The binder covers a largely hydrophobic helical face of a bacterial DUF2282 domain-containing protein, along with the adjoining loop and strands. It is a 124-residue nanobody, numbered sequentially rather than by an antibody scheme. All structures and binding effects described here are computed predictions, not measurements.

Target: MRWALKLLTVAVALGLPLSANASQCIKAGGWGTGALESFASFMSEAAMKNSAKARLGDAVKIGPAKTKCEIKGLLYECNSSAKACK

Starting nanobody: QVKLEESGGGSVQTGGSLRLTCAASGRTSSIYAVGWFRQAPGKEREFVSGIVRSSGTTGYADSVKGRFTISRDNAKNTVDLQMNSLKPEDTAIYYCAAGLRPVRNVRPGDLDYWGQGTQVTVSS

Here is the predicted structure of the unmutated complex.
Amino acid sequence: MRWALKLLTVAVALGLPLSANASQCIKAGGWGTGALESFASFMSEAAMKNSAKARLGDAVKIGPAKTKCEIKGLLYECNSSAKACK
Amino acid sequence: QVKLEESGGGSVQTGGSLRLTCAASGRTSSIYAVGWFRQAPGKEREFVSGIVRSSGTTGYADSVKGRFTISRDNAKNTVDLQMNSLKPEDTAIYYCAAGLRPVRNVRPGDLDYWGQGTQVTVSS
């Protein structure tokens, strides 16, 4: 039983092409601050996009951003995330 | 210790163009991004456009997309807003603001820096 599972793992490791359509995807994130919520939101989304490009290259496809903001002291803090796929 | 100064404001007729410049001085290496904002009389200050200095990543408010273009010149420490196809609704005081590198647990020293503003007036 354990021997057969290891053999299947080795066959997959030999590069069977059946996963050729799988994208390389990450959940990209970023955060930012600002005196106005809209500036903080721009900052967080820009940080998220820059992180995605640094990890997957400039041709990365970035899905819809999800941004949540809250006030912390004198500034807004926003956090953005998106699925990013090469 | 960042100072911002806006220039390029003025009066123009509907359909005209203006180019605003935000000049930064002082500790400009700490600036992560620059945004343009505007405030019309009796209204709240609203975001217009922003740009990240290092990457050139931009953002625009929906009301200005396709008409306004933000650009930066890191060598001159300037950020420009090219405003085309101006409408009377674009009449406002325009401000630039600099955002520093984001930090967790925001403190008073992490506040944005703002310019004094430049008036843009669009007549019909």
């Amino acid at each position: 039983m354990r021997w057969a599972l290891k053999l299947l793992t080795v066959a997959v490791a030999l590069g069977l092409p059946l996963s050729a359509n799988a994208s390389q995807c990450i959940k990209a994130g970023g955060w930012g601050t600002g005196a106005l919520e809209s500036f903080a939101s721009f900052m967080s989304e820009a940080a998220m996009k820059n992180s995605a490009k640094a990890r997957l290259g400039d041709a990365v496809k970035i899905g819809p951003a999800k941004t949540k903001c809250e006030i912390k002291g004198l500034l807004y803090e926003c956090n953005s995330s998106a699925k990013a796929c090469k | 210790q960042v100072k911002l100064e806006e220039s390029g404001g003025g009066s123009v007729q509907t359909g005209g163009s203006l180019r605003l410049t935000c000049a930064a001085s002082g500790r400009t290496s700490s600036i992560y991004a620059v945004g343009w904002f505007r405030q019309a009389p009796g209204k709240e200050r609203e975001f217009v456009s922003g740009i990240v200095r290092s990457s050139g990543t931009t953002g625009y408010a929906d009301s200005v997309k396709g008409r306004f273009t933000i650009s930066r010149d890191n060598a001159k420490n300037t950020v420009d807003l090219q405003m085309n196809s101006l409408k009377p609704e674009d009449t406002a005081i325009y401000y630039c603001a600099a955002g520093l590198r984001p930090v967790r647990n925001v403190r008073p020293g992490d506040l944005d820096y703002w310019g004094q503003g430049t008036q843009v007036t669009v007549s019909s």

At the start, nanobody framework residues F37 and F47 cover target L36, F39 and F42. CDR1 and CDR2 meet the helix around target M43 and N50, while CDR3 reaches target W31, T33, L75 and E77 on the strands. Each trial mutates the template, the best nanobody so far.

## Trial 1: R104I/D110Y

In CDR3, R104 packs against target W31 and forms a salt bridge with E77, while D110 grazes target L75. The variant ranks far worse. It has no reliable pose, and either lost charge or the added bulk could be responsible.

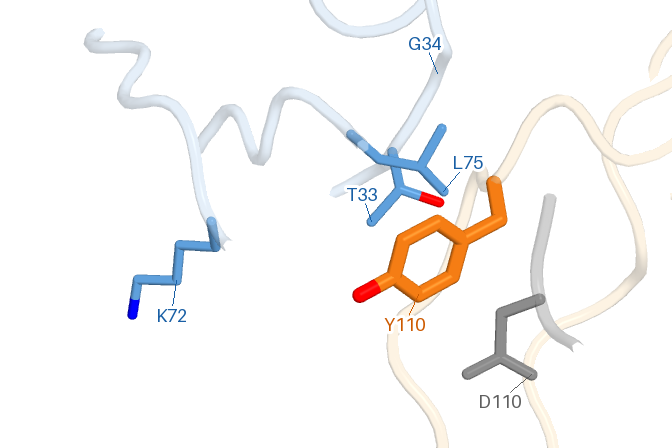
D110Y overlaid on the template pose near target T33, G34 and L75, with the old side chain gray, the new one orange and target residues blue. In every panel, a dashed line is a polar contact in that particular model; the description keeps to bonds found in a majority of the models.

## Trial 2: G99P/V106L

CDR3's G99 brushes target F39 and M43, and V106 rests on target T33 and L75. The pair is a predicted loss. Its placement is uncertain; proline may restrict the loop, or leucine may fit the strands poorly.

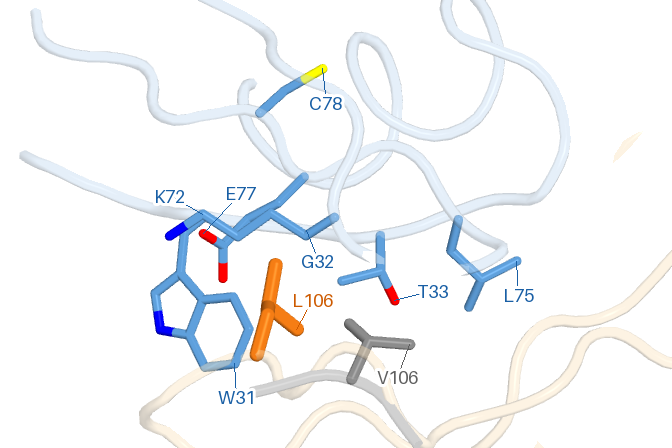
V106L overlaid on the template pose near target W31, T33 and L75.

## Trial 3: G50F/G59K/R104L

Both CDR2 glycines lightly touch target F42, and R104 pairs with target E77. This design comes out far behind in the prediction. No convincing complex forms, perhaps because large side chains crowd target F42.

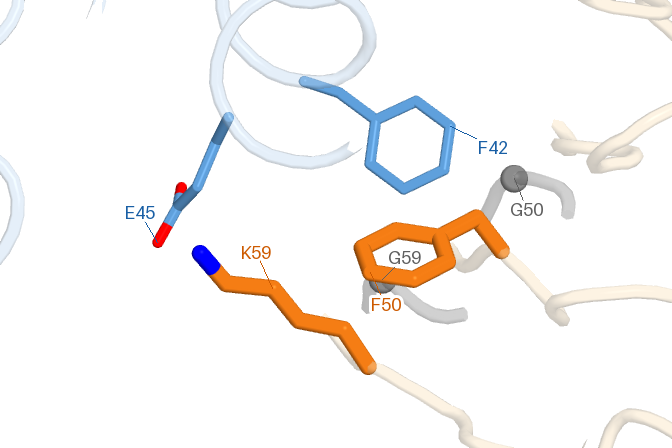
G50F and G59K beside target F42 and E45.

## Trial 4: G59T/N105P

G59 skims target F42, while N105 in CDR3 has no lasting contact. The variant ranks better and becomes the template. T59 grazes target K49, and P105 makes no steady contact but may stiffen the loop. Among other shifts, nanobody A33 gains target F42, and T57 hydrogen-bonds to target K53.

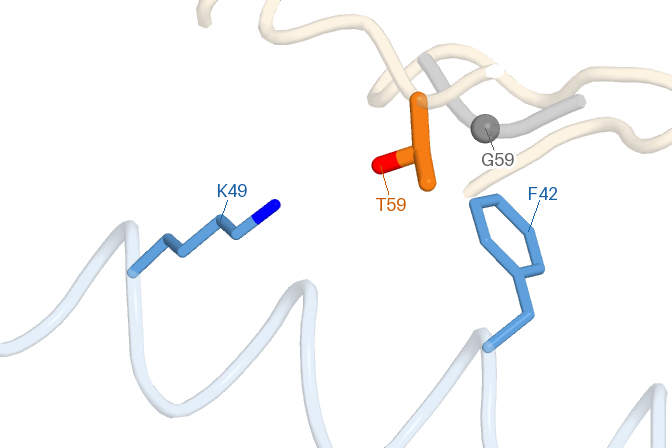
G59T with target F42 and K49.

## Trial 5: Y32F/G50Y/G99R

CDR1's Y32 packs on target M43 and A46 and hydrogen-bonds to N50. G50 lies near target F42, and G99 near F39 and M43. The result is a much poorer predicted binder, with no dependable pose. Losing the hydroxyl at 32 or adding a ring at 50 could explain it.

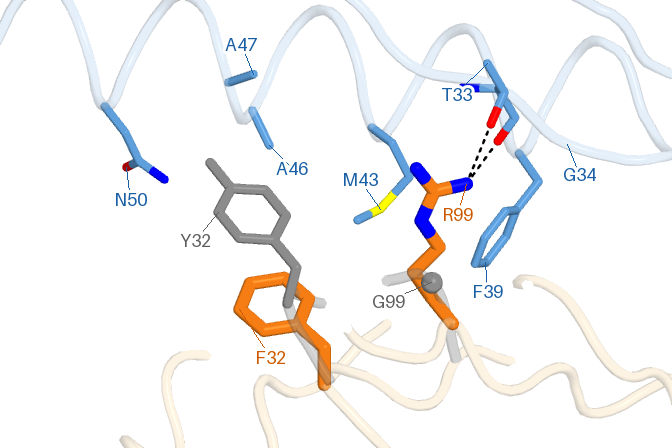
G99R and Y32F among target T33, F39, M43 and N50.

## Trial 6: T57S/T59G/V103T

CDR2's T57 hydrogen-bonds to target K53, T59 grazes K49, and CDR3's V103 brushes target W31. A large predicted loss follows. S57 only skims target F42, N50 and K53, G59 returns to F42, and T103 stays near W31. Weaker helix contact at 57 is a plausible cause.

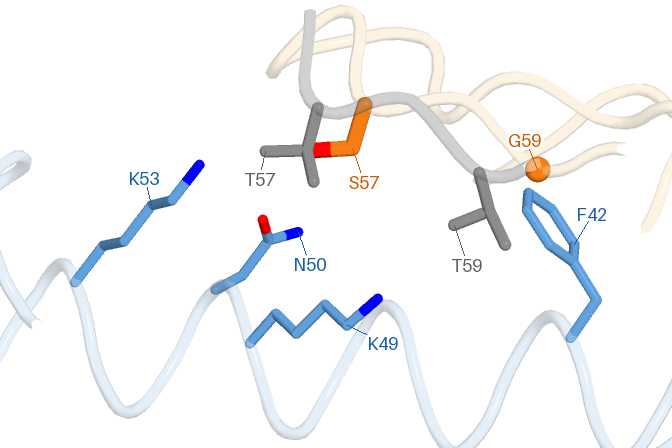
T57S and T59G near target F42, K49, N50 and K53.

## Trial 7: G50T/P102K

G50 just reaches target F42, and CDR3's P102 sits against target W31 and G32. The variant ranks far worse and cannot be placed reliably. Even threonine may be too large at 50, though the lysine could also contribute.

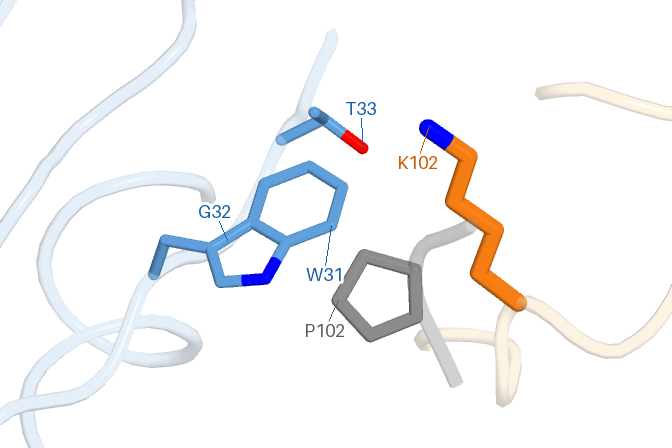
P102K overlaid on the template pose by target W31, G32 and T33.

## Trial 8: G35R/S55Y

CDR1's G35 grazes target F42, and CDR2's S55 hydrogen-bonds to target N50. In the prediction, the pair falls far behind. The pose is unresolved; arginine may crowd the aromatic patch, or tyrosine may disrupt serine's short hydrogen bond.

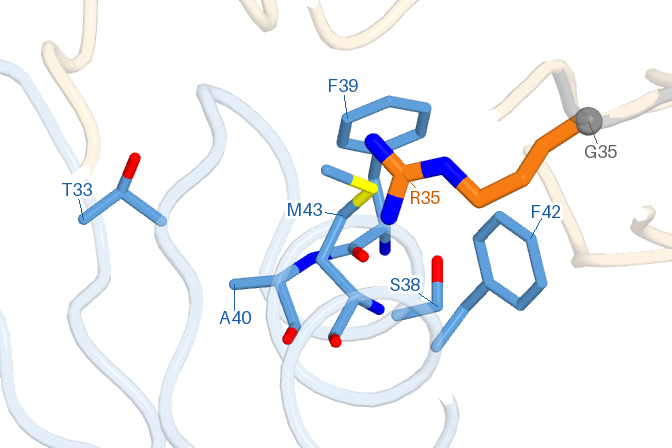
G35R overlaid on the template pose near target F39, F42 and M43.

## Trial 9: G50L/V103E/R104H

G50 borders target F42, V103 brushes W31, and R104 engages target W31 and E77. This is a much poorer predicted binder, without a trustworthy pose. Every substitution tried at 50 accompanies a large loss, suggesting little room there, although none is tested alone.

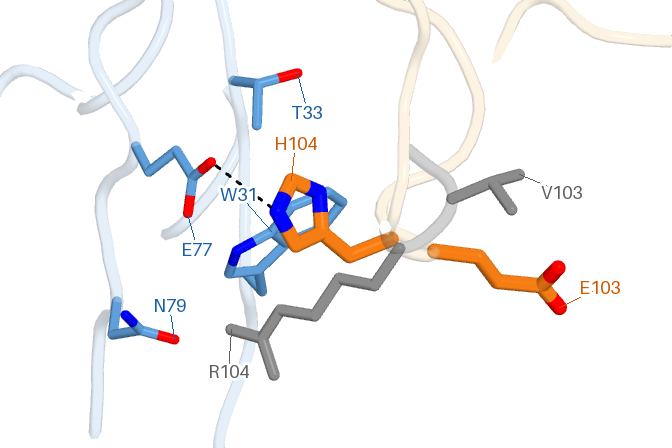
R104H and V103E near target W31, T33 and E77.

## Trial 10: T59Y/A97V/G99L

T59 grazes target K49. At the start of CDR3, A97 packs on target F39, and G99 skims F39 and M43. The variant ranks far worse. With no clear pose, crowding from the three larger side chains is only a guess.

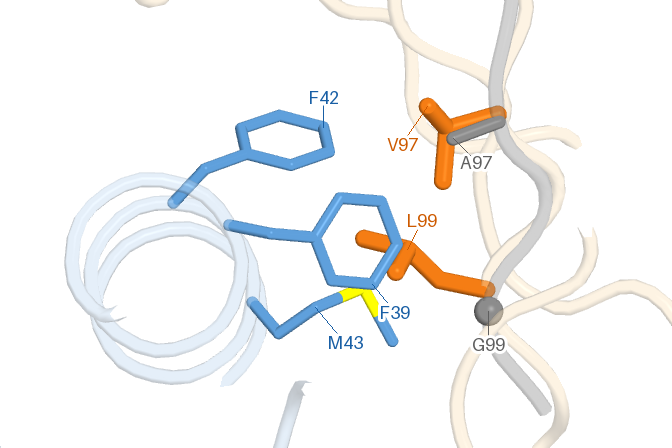
G99L and A97V overlaid on the template pose by target F39, F42 and M43.

## Trial 11: A97Y/R104M

A97 meets target F39, while R104 contacts target W31 and E77. The predicted loss is large, and the placement uncertain. Together with the previous trial, this hints that position 97 needs to stay small.

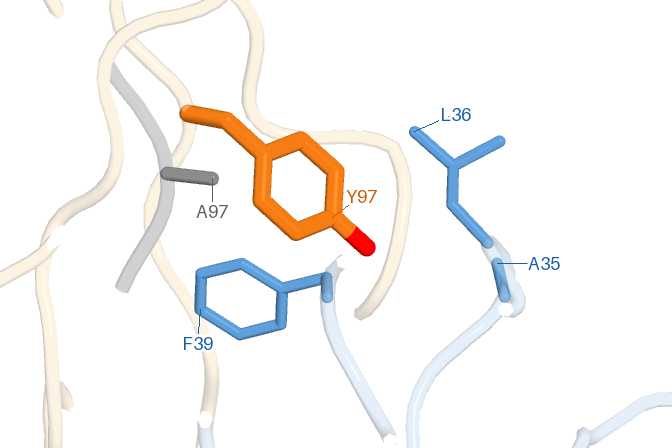
A97Y beside target A35, L36 and F39.

## Trial 12: T57I/V103R

T57 hydrogen-bonds to target K53, and V103 lightly touches target W31. The pair comes out ahead in the prediction and is carried forward. I57 packs along target K49, N50 and K53, while R103 still only grazes W31. Isoleucine probably suits the lysines' hydrocarbon stems, though its effect is not isolated.

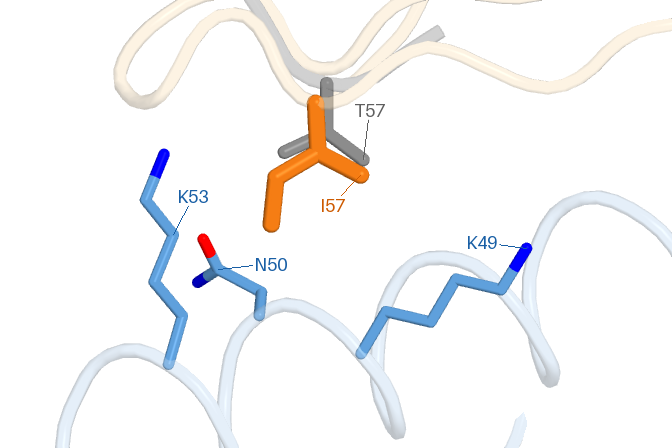
T57I with target K49, N50 and K53.

## Trial 13: P102V/R103S

P102 rests on target W31, which R103 brushes. The variant ranks worse. Neither new residue holds a steady contact, so the loop may lose support with nothing gained in exchange.

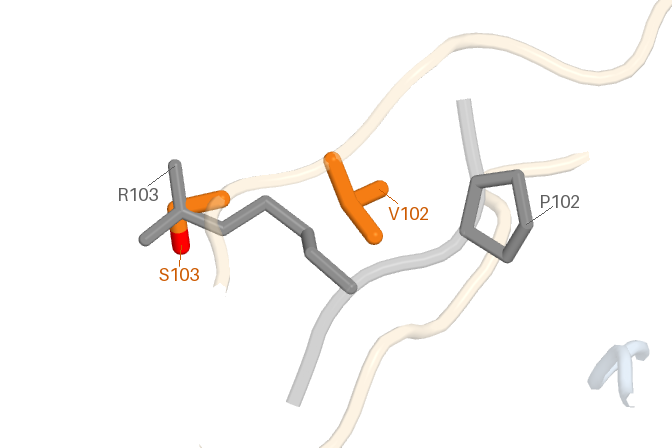
P102V and R103S, with the old binder overlaid on the new pose and no target residue close enough to draw.

## Trial 14: V34I/P102R

CDR1's V34 skims target F42, and P102 packs on target W31. The ranking is essentially unchanged, and the template stays. Both new residues keep those contacts, suggesting that arginine's long stem can stand in for proline.

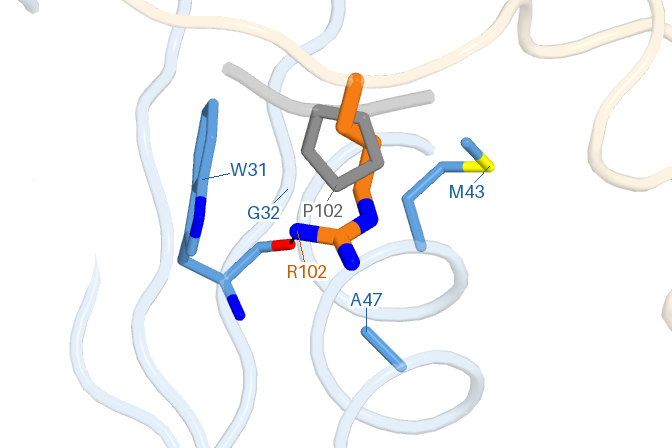
P102R near target W31, G32 and M43.

## Trial 15: V34I/T59G/G99R

V34 grazes target F42, T59 target K49, and G99 target F39 and M43. This combination is a predicted gain and becomes the template. R99 packs on target F39 and M43 and hydrogen-bonds to T33; I34 brushes F39, and G59 brushes F42. Nanobody S55 loses its bond to target N50. Arginine's greasy stem and polar tip plausibly drive the gain, which would put the loss in trial 5 on its companion mutations.

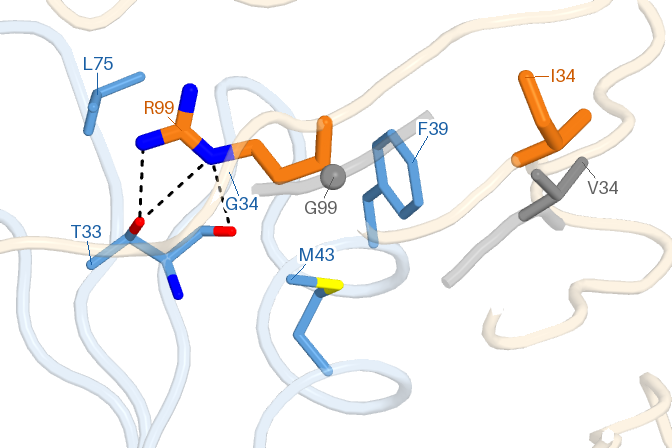
G99R and V34I near target T33, F39 and M43.

## Trial 16: G59S/D110S

G59 lies near target F42, and D110 near target L75. The design ranks far worse, with no reliable pose. Threonine was tolerated at 59 earlier, which casts suspicion on losing D110, but its light contact does not explain the drop.

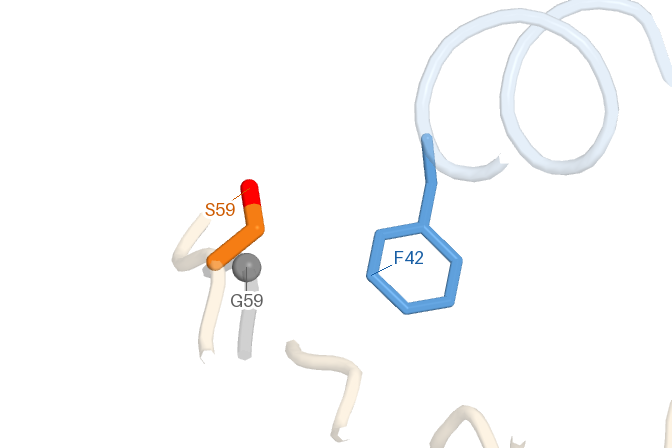
G59S beside target F42.

## Trial 17: P102R/R104P

P102 packs on target W31 and M43. R104 packs on target W31, pairs with E77 and hydrogen-bonds to N79. The variant is a better predicted binder and is kept. Neither new residue has a steady contact, and the pose shifts: nanobody Y32 and S55 gain hydrogen bonds to target N50, while R99 leaves target F39. Proline may favor a different CDR3 shape, in which the salt bridge is dispensable.

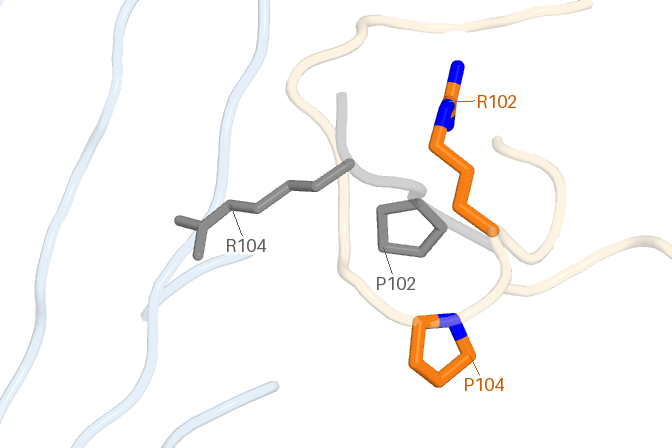
R104P and P102R, with the old binder overlaid on the new pose and no target residue close enough to draw.

## The resulting design

The best design comes from trial 17 and carries V34I/T57I/G99R/P102R/V103R/R104P/N105P. It ranks far better than the start, and its interface is predicted with confidence.

Final nanobody: QVKLEESGGGSVQTGGSLRLTCAASGRTSSIYAIGWFRQAPGKEREFVSGIVRSSGITGYADSVKGRFTISRDNAKNTVDLQMNSLKPEDTAIYYCAARLRRRPPVRPGDLDYWGQGTQVTVSS

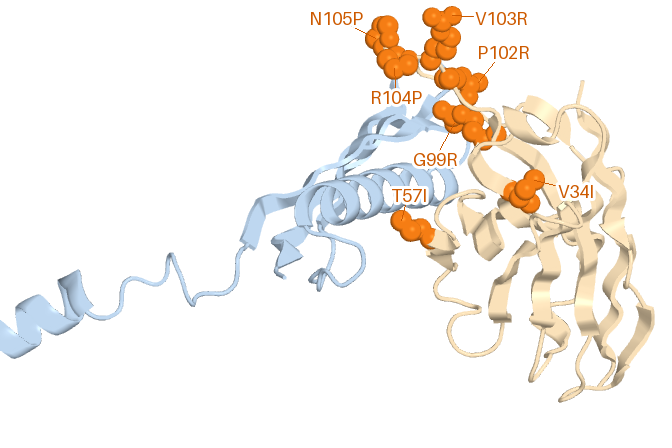
The final complex, with the target pale blue, the binder pale orange and side chains that differ from the start as orange spheres.

## What this target wants

The predictions favor hydrophobic cover for target L36, F39 and F42, supplied by nanobody F37, F47 and L111. Along the helix, they favor hydroxyls at nanobody 32 and 55 to bond with target N50, and isoleucine at 57 against target A46, K49 and N50.

In CDR3, they favor arginine at 99, spanning target M43 and T33, and nonpolar V106 and P108 against target W31. Nanobody G109 bonds through its backbone to target T33, and D110 to the backbone of target A35. Positions 102 to 105 appear to matter more for loop shape than for contact.

The predictions disfavor enlarging nanobody G35, G50 or A97 beside the target's phenylalanines, shrinking 57 and replacing D110. These cautions are inferences, since every trial combines several mutations.